# Shaping a nanobody against a YlxP-like protein

A tryptophan sits in a loop of the target, a bacterial YlxP-like protein, with a leucine on one side and a glutamine and an arginine on the other. Our binder is a nanobody that meets this stretch. Every structure and every change in binding here is computed, not measured in a laboratory.

Target sequence: MIVSAEIDGMIHGAQSLKEKRAVLRRVQSRIQNEFNVSVSEIDHQNLWQRTKIGVVTISYDYKKAEQTIQKVLHFIDSFPGFERMDTFLERL

Starting binder: QVQLQESGGGLVQPGGSLRLSCAASGSTDGILQMGWYRQVPGKERELVATIDIDGFTYFADSARGRFTISRGNAKNTVYLQMNNLKPEDTAVYYCWSQDYEDLDTGTWGQGTQVTVSS

Co-folded model of the target and the binder:
Amino acid sequence: MIVSAEIDGMIHGAQSLKEKRAVLRRVQSRIQNEFNVSVSEIDHQNLWQRTKIGVVTISYDYKKAEQTIQKVLHFIDSFPGFERMDTFLERL
Amino acid sequence: QVQLQESGGGLVQPGGSLRLSCAASGSTDGILQMGWYRQVPGKERELVATIDIDGFTYFADSARGRFTISRGNAKNTVYLQMNNLKPEDTAVYYCWSQDYEDLDTGTWGQGTQVTVSS
């Protein structure tokens, strides 16, 4: 059972593409180390502040997969320098 | 390259309004987004608002609900409408743009002073 999330975010402290990418690298690395998920920037790669992150996980049922995604979202909400905006979850 | 011309700054009383304008000229076809930063002397520049080519807008917490950003007819001019101005909004406001040919450095205007004082 597969659940995905598309997460719109802002890295409002970034004043260069390099600074944005450094924040994203930290966010992605922490997520990959702490959760059983695949994560990638799926849009806005060239904008200093704006990003869209895709996260996907697999589990034996949809409720467990959704719980993992919710833990990832909660972690992102606690990450300094990253503001989560619209988030879209989908059962695949 | 892209050149930015700002206007609309000035002195205003608390609770007042100003409208800043930024006109982009030159090689404007590749502009991805435009926006406004501000800087108080001795502090780092801070983001105020952005608008991208698709019309997506973002506002910093200090601006949200009081400021609006829009584009003009040719989409090479952006406006920052600042309402209910407070003394802490006093700063130099810089127009800024990012384009495909200069993703990392962007282009900055010369700045326009906004002063909110009784």
């Amino acid at each position: 059972m597969i659940v995905s999330a598309e997460i719109d975010g802002m890295i409002h402290g970034a004043q260069s593409l390099k600074e944005k990418r450094a924040v994203l690298r930290r966010v992605q690395s922490r997520i990959q180390n702490e959760f059983n998920v695949s994560v990638s920037e799926i849009d806005h790669q060239n904008l200093w502040q704006r990003t869209k992150i895709g996260v996907v996980t697999i589990s034996y049922d949809y409720k467990k997969a959704e719980q993992t995604i919710q833990k990832v979202l909660h972690f992102i909400d606690s990450f300094p320098g990253f503001e989560r905006m619209d988030t879209f979850l989908e059962r695949l | 390259q892209v050149q930015l011309q700002e206007s609309g700054g000035g002195l205003v009383q608390p609770g007042g309004s100003l409208r800043l304008s930024c006109a982009a000229s030159g090689s404007t076809d590749g502009i991805l987004q435009m926006g406004w930063y501000r800087q108080v002397p001795g502090k780092e520049r801070e983001l105020v608002a952005t608008i991208d080519i698709d019309g997506f807008t973002y506002f910093a917490d200090s601006a949200r609900g009081r400021f609006t950003i829009s584009r003009g007819n040719a989409k090479n001019t952006v406006y920052l409408q600042m309402n209910n101005l407070k003394p802490e909004d006093t700063a130099v406001y810089y127009c800024w743009s990012q384009d495909y040919e200069d993703l990392d450095t962007g282009t900055w205007g010369q700045g326009t002073q906004v002063t909110v004082s009784s």

Residues are numbered sequentially along each chain, not by an antibody scheme. Each round mutates the binder's running best, initially the starting sequence, and is judged against it.

## CDR2 and the target's strands

Problem: Binder F56, in CDR2, rests against target R50. Would F56Y disrupt binding?

Solution: Yes, predicted binding is weaker, and the variant has no reliable placement. The added hydroxyl may be awkward to accommodate here.

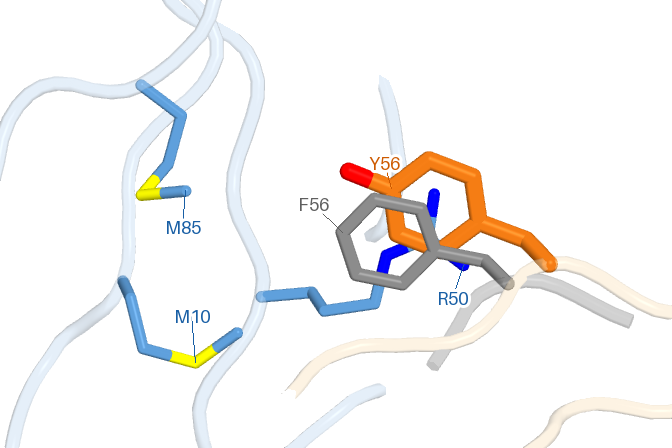
F56Y near target M10, R50 and M85, with the old side chain gray, the new one orange and target residues blue. These views use one predicted model apiece and draw its polar contacts as dashes; only those that persist from model to model count as bonds in the text.

Problem: F56S removes that ring, while G106I enlarges a CDR3 residue that grazes target W48. How would you rate the pair?

Solution: Harmful, by the prediction. The pose becomes uncertain, and either lost packing or added bulk could be responsible.

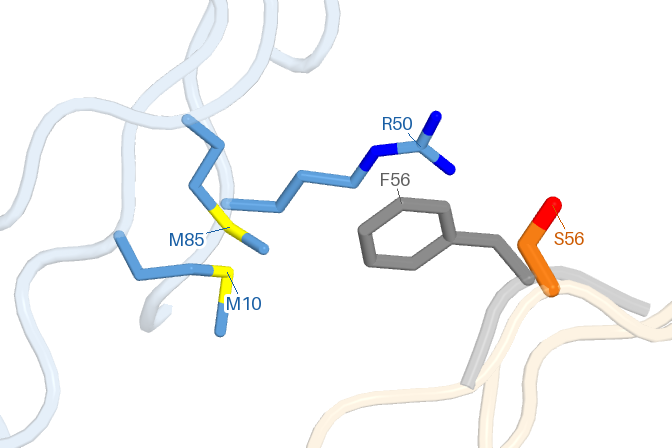
F56S, laid onto the earlier design's pose, near target M10, R50 and M85.

Problem: Binder L32, in CDR1, touches target L47. What does L32T do together with F56N, which replaces the ring against target R50?

Solution: The pair impairs predicted binding and leaves no dependable pose. Both mutations make hydrophobic contacts more polar, so their effects cannot be separated.

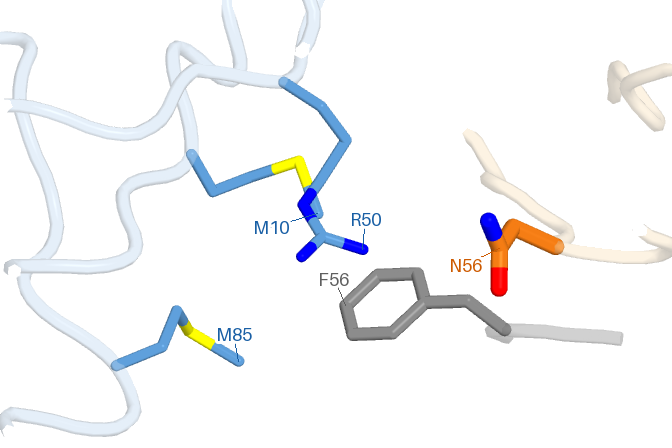
F56N near target M10, R50 and M85.

## The binder's loops around target N46 to R50

Problem: Binder L103, in CDR3, lies against target N46, and its backbone hydrogen-bonds to target W48. How does L103G compare with the running best?

Solution: It falls short in predicted affinity, with an uncertain pose. Glycine removes the side-chain packing and may loosen the loop.

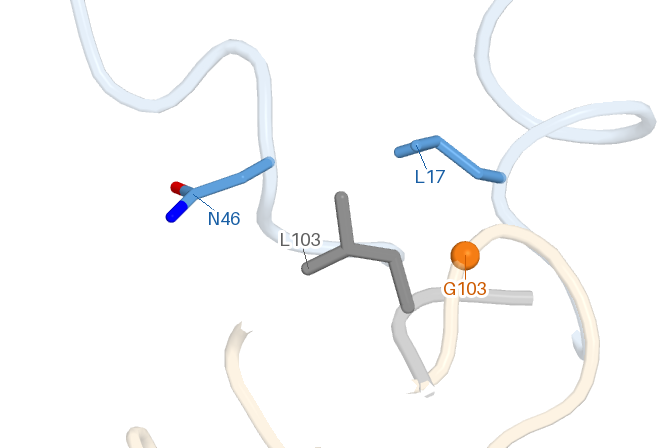
L103G near target L17 and N46.

Problem: Binder D104, also in CDR3, only brushes target S16, L17 and W48. Would D104L be preferred?

Solution: No, the running best is predicted to bind better. The variant finds no convincing placement, which such faint original contacts do not explain.

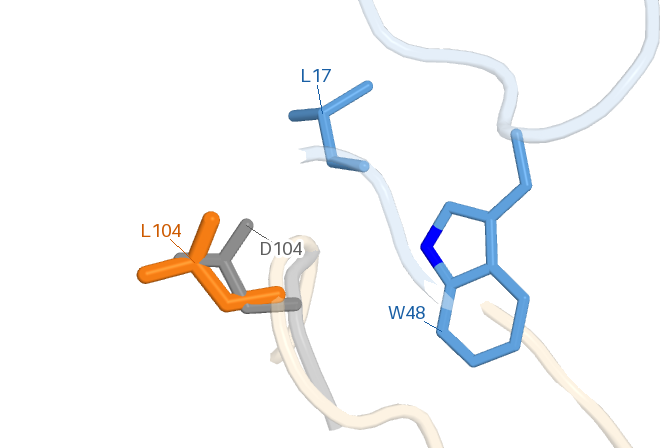
D104L near target L17 and W48.

Problem: Binder Q33, in CDR1, touches target L47 and hydrogen-bonds to target Q49. Would Q33Y disrupt binding?

Solution: Yes, modelled binding suffers and the pose is unreliable. A rigid ring may fit poorly where a slender amide lies.

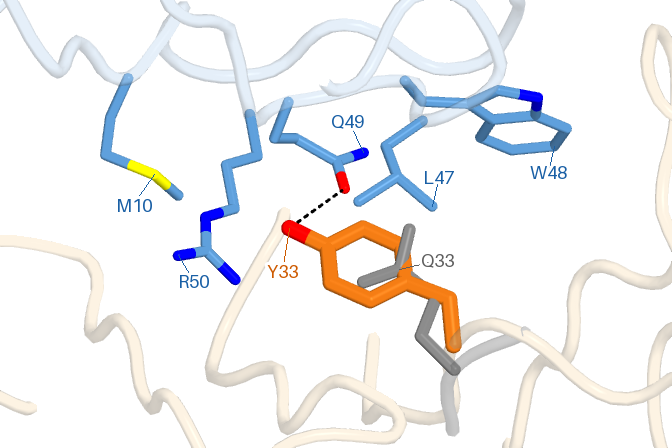
Q33Y near target M10, L47, W48, Q49 and R50.

Problem: Binder Q98, in CDR3, hydrogen-bonds to the backbone of target N46 and contacts target L47 and W48. How would you rate Q98H combined with F56N, opposite target R50?

Solution: Most likely harmful: predicted binding drops, with no settled pose. Histidine may miss the backbone bond, but losing F56 could equally be the cause.

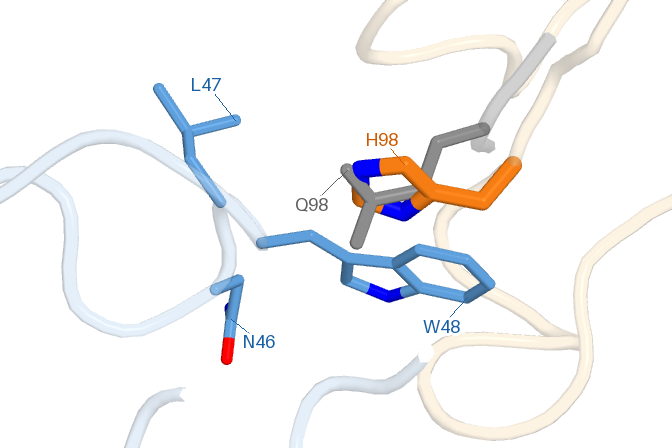
Q98H near target N46, L47 and W48.

## CDR2 and its CDR1 neighbor

Problem: Binder Y58, in CDR2, lies over target M10 and H12 and hydrogen-bonds to target E83. What does Y58N do?

Solution: It impairs predicted binding, and the placement becomes doubtful. A short, polar side chain probably covers the methionine poorly.

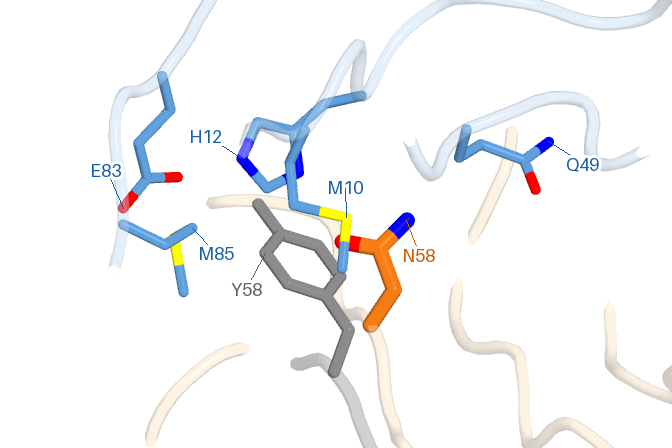
Y58N near target M10, H12, Q49, E83 and M85.

Problem: Binder D52, in CDR2, forms a salt bridge with target R50. How does D52Q compare with the running best?

Solution: It matches closely in predicted affinity and is not kept. Q52 hydrogen-bonds to target R50, and binder L103 gains contact with target L17. A neutral polar partner apparently suffices for the arginine.

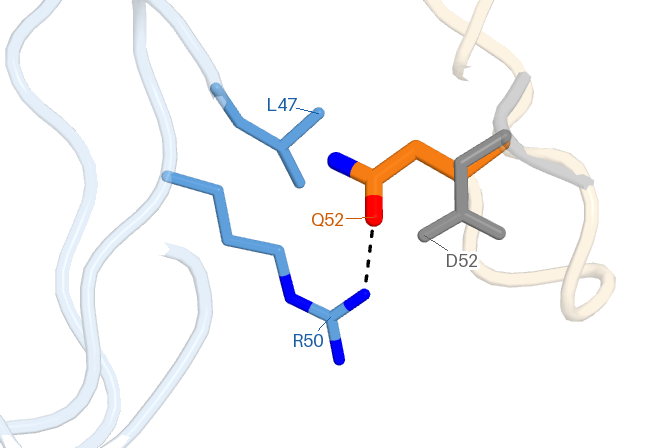
D52Q near target L47 and R50.

Problem: Would L32T alone, at the binder's contact with target L47, be preferred?

Solution: No, the prediction favors the running best and cannot place the variant securely. Leucine against leucine probably helps seat this version of the binder.

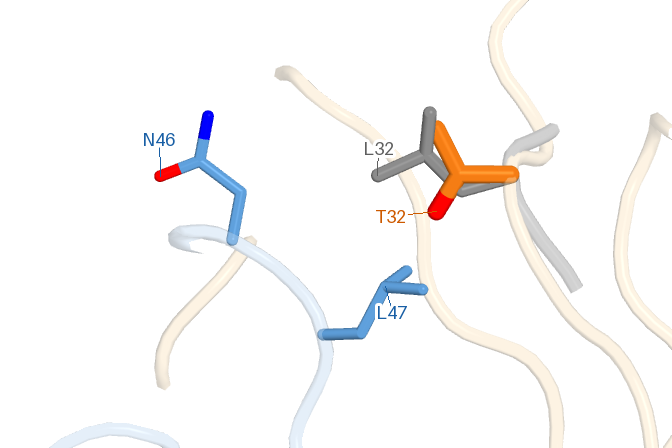
L32T near target N46 and L47.

Problem: D52E lengthens the acid paired with target R50, and D102N neutralizes a CDR3 residue with no stable target contact. Would they disrupt binding?

Solution: No, they greatly enhance predicted binding and give a new running best. E52 keeps the salt bridge, and N102 still has no lasting contact. Binder D104 now hydrogen-bonds backbone to backbone with target L17 and also bonds to the backbone of target K18. Longer reach or a resettled CDR3 could explain the gain, but neither mutation is tested alone.

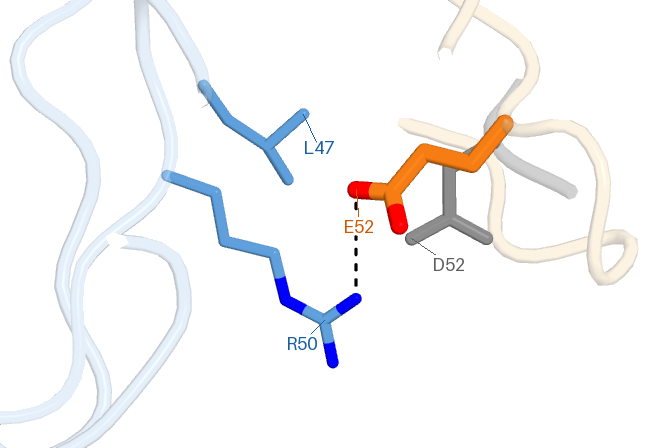
D52E near target L47 and R50.

Problem: How would you rate Y58L, which replaces the binder tyrosine touching target M10, H12 and E83?

Solution: Beneficial in the prediction, so it joins the running best. L58 nestles against target M10, Q49, R50 and M85, while binder T50 and W96 gain contact with target Q49. Given the asparagine result, hydrophobic fit beside the methionines seems to matter more than the bond to E83.

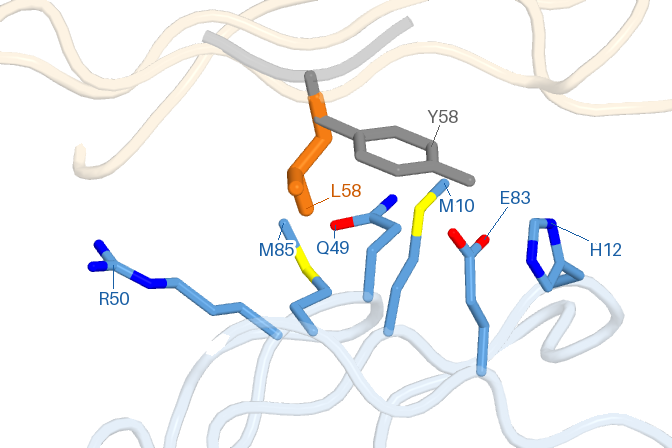
Y58L near target M10, H12, Q49, R50, E83 and M85.

## Around target W48

Problem: Binder Q98 still bonds to the backbone of target N46 and leans on target W48. What does Q98Y do?

Solution: It severely impairs predicted binding, leaving no trustworthy pose. The ring probably crowds the loop and cannot reproduce the amide's bond.

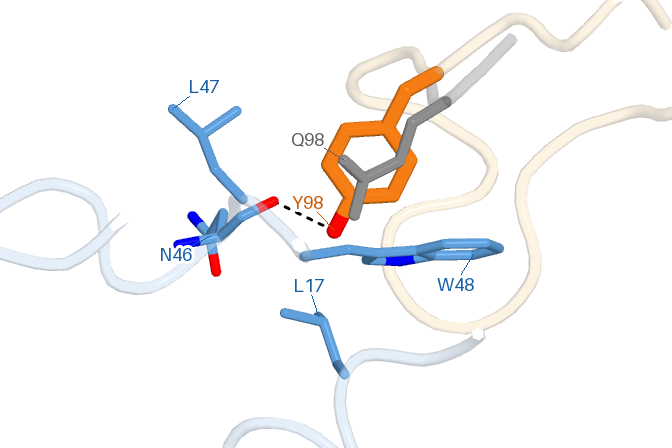
Q98Y near target L17, N46, L47 and W48.

Problem: Binder W96, in CDR3, presses against target W48 and Q49. How does W96S compare with the running best?

Solution: It has higher predicted affinity and is carried forward. S96 hardly reaches target W48, but binder framework residues Y37 and R45 gain packing and a hydrogen bond, respectively, with target Q15. Binder L32 loses target L47, while binder Q33's hydrogen bond and T50's contact with target Q49 disappear. Removing bulk may let the framework settle closer, though the contacts alone do not explain the gain.

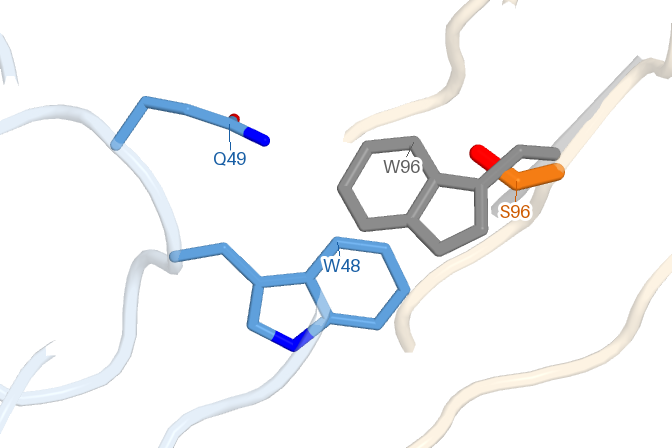
W96S near target W48 and Q49.

Problem: Q98N shortens the binder amide touching target N46 and W48, and Y100I replaces a CDR3 ring that skims target N46. Would this variant be preferred?

Solution: No, the running best is expected to bind better. N98 keeps both contacts, I100 makes no steady one, and binder Q33 gains hydrogen bonds to target Q49 and the W48 backbone. These contacts leave the decline unexplained, and neither mutation is isolated.

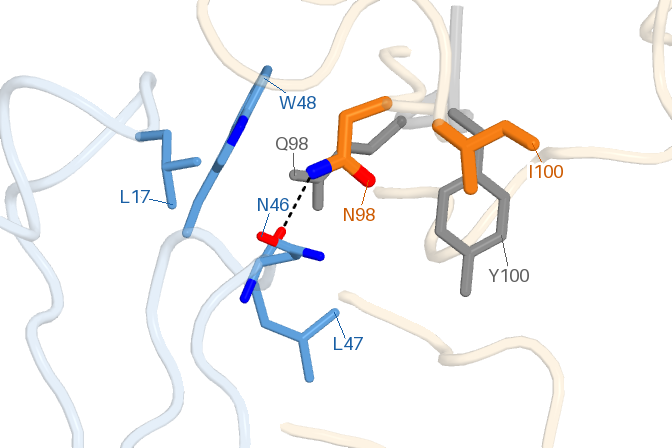
Q98N and Y100I near target L17, N46, L47 and W48.

Problem: Binder Q33 touches target L47, and binder Y100 lightly touches target N46. Would Q33L with Y100L disrupt binding?

Solution: Yes, predicted binding falls sharply. L33 retains its contact and L100 has no steady one. Binder L47 loses target Q49, binder E52 loses target L47, and binder L58 loses target R50. That suggests a wider shift, which either mutation could cause.

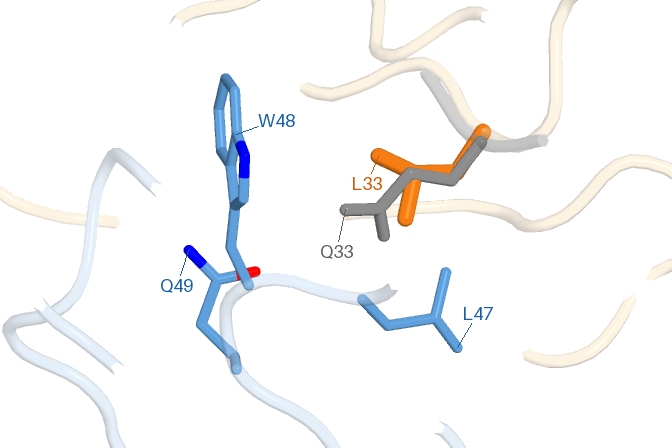
Q33L near target L47, W48 and Q49.

## Facing target R50

Problem: Binder F56 still rests on target R50. How would you rate F56W?

Solution: Harmful, according to the prediction. W56 keeps the contact, but binder L58 loses target R50 and M85. The larger ring may displace its neighbor.

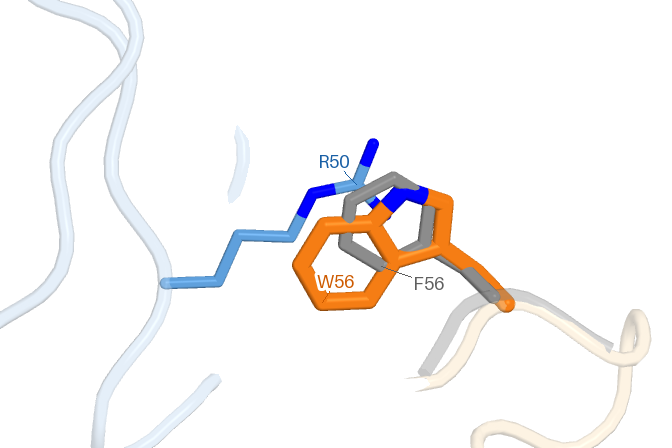
F56W beside target R50.

Problem: What does F56E do, putting an acid in place of the ring against target R50?

Solution: It impairs predicted binding. E56 scarcely meets the arginine, and binder L58 loses target Q49. Across the substitutions tried, this position seems to favor a plain ring of phenylalanine's size.

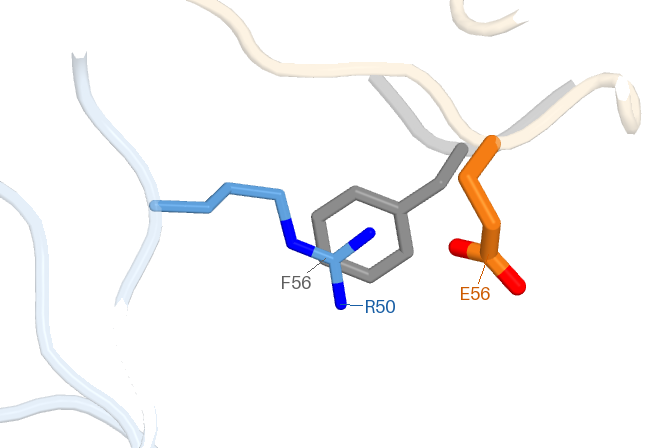
F56E beside target R50.

## What the target wants

The best design overall carries D52E, Y58L, W96S and D102N. It has a confident modelled interface and is predicted to bind far better than the start.

Final binder: QVQLQESGGGLVQPGGSLRLSCAASGSTDGILQMGWYRQVPGKERELVATIEIDGFTLFADSARGRFTISRGNAKNTVYLQMNNLKPEDTAVYYCSSQDYENLDTGTWGQGTQVTVSS

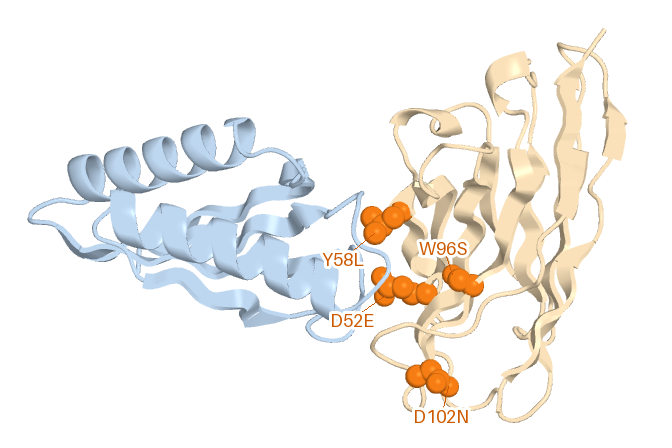
The final complex, with the target pale blue, the binder pale orange and side chains that differ from the start as orange spheres.

At target R50, the predictions favor phenylalanine at binder position 56 and a polar partner at 52, where the best design has glutamate alongside N102. Target M10 and M85 suit a compact hydrophobe, leucine, at binder position 58.

Around target N46 to W48, they favor keeping binder Q33, Q98 and L103, with a small serine at 96. Binder D104 holds the backbone of target L17 and K18. In the framework, binder Y37 and R45 meet target Q15, W108 lies against target W48, and R64 pairs with target E83, although these residues are never varied.

The predictions discourage tyrosine at binder positions 33 and 98, every tested replacement of F56, asparagine at 58, threonine at 32, glycine at 103 and leucine at 104.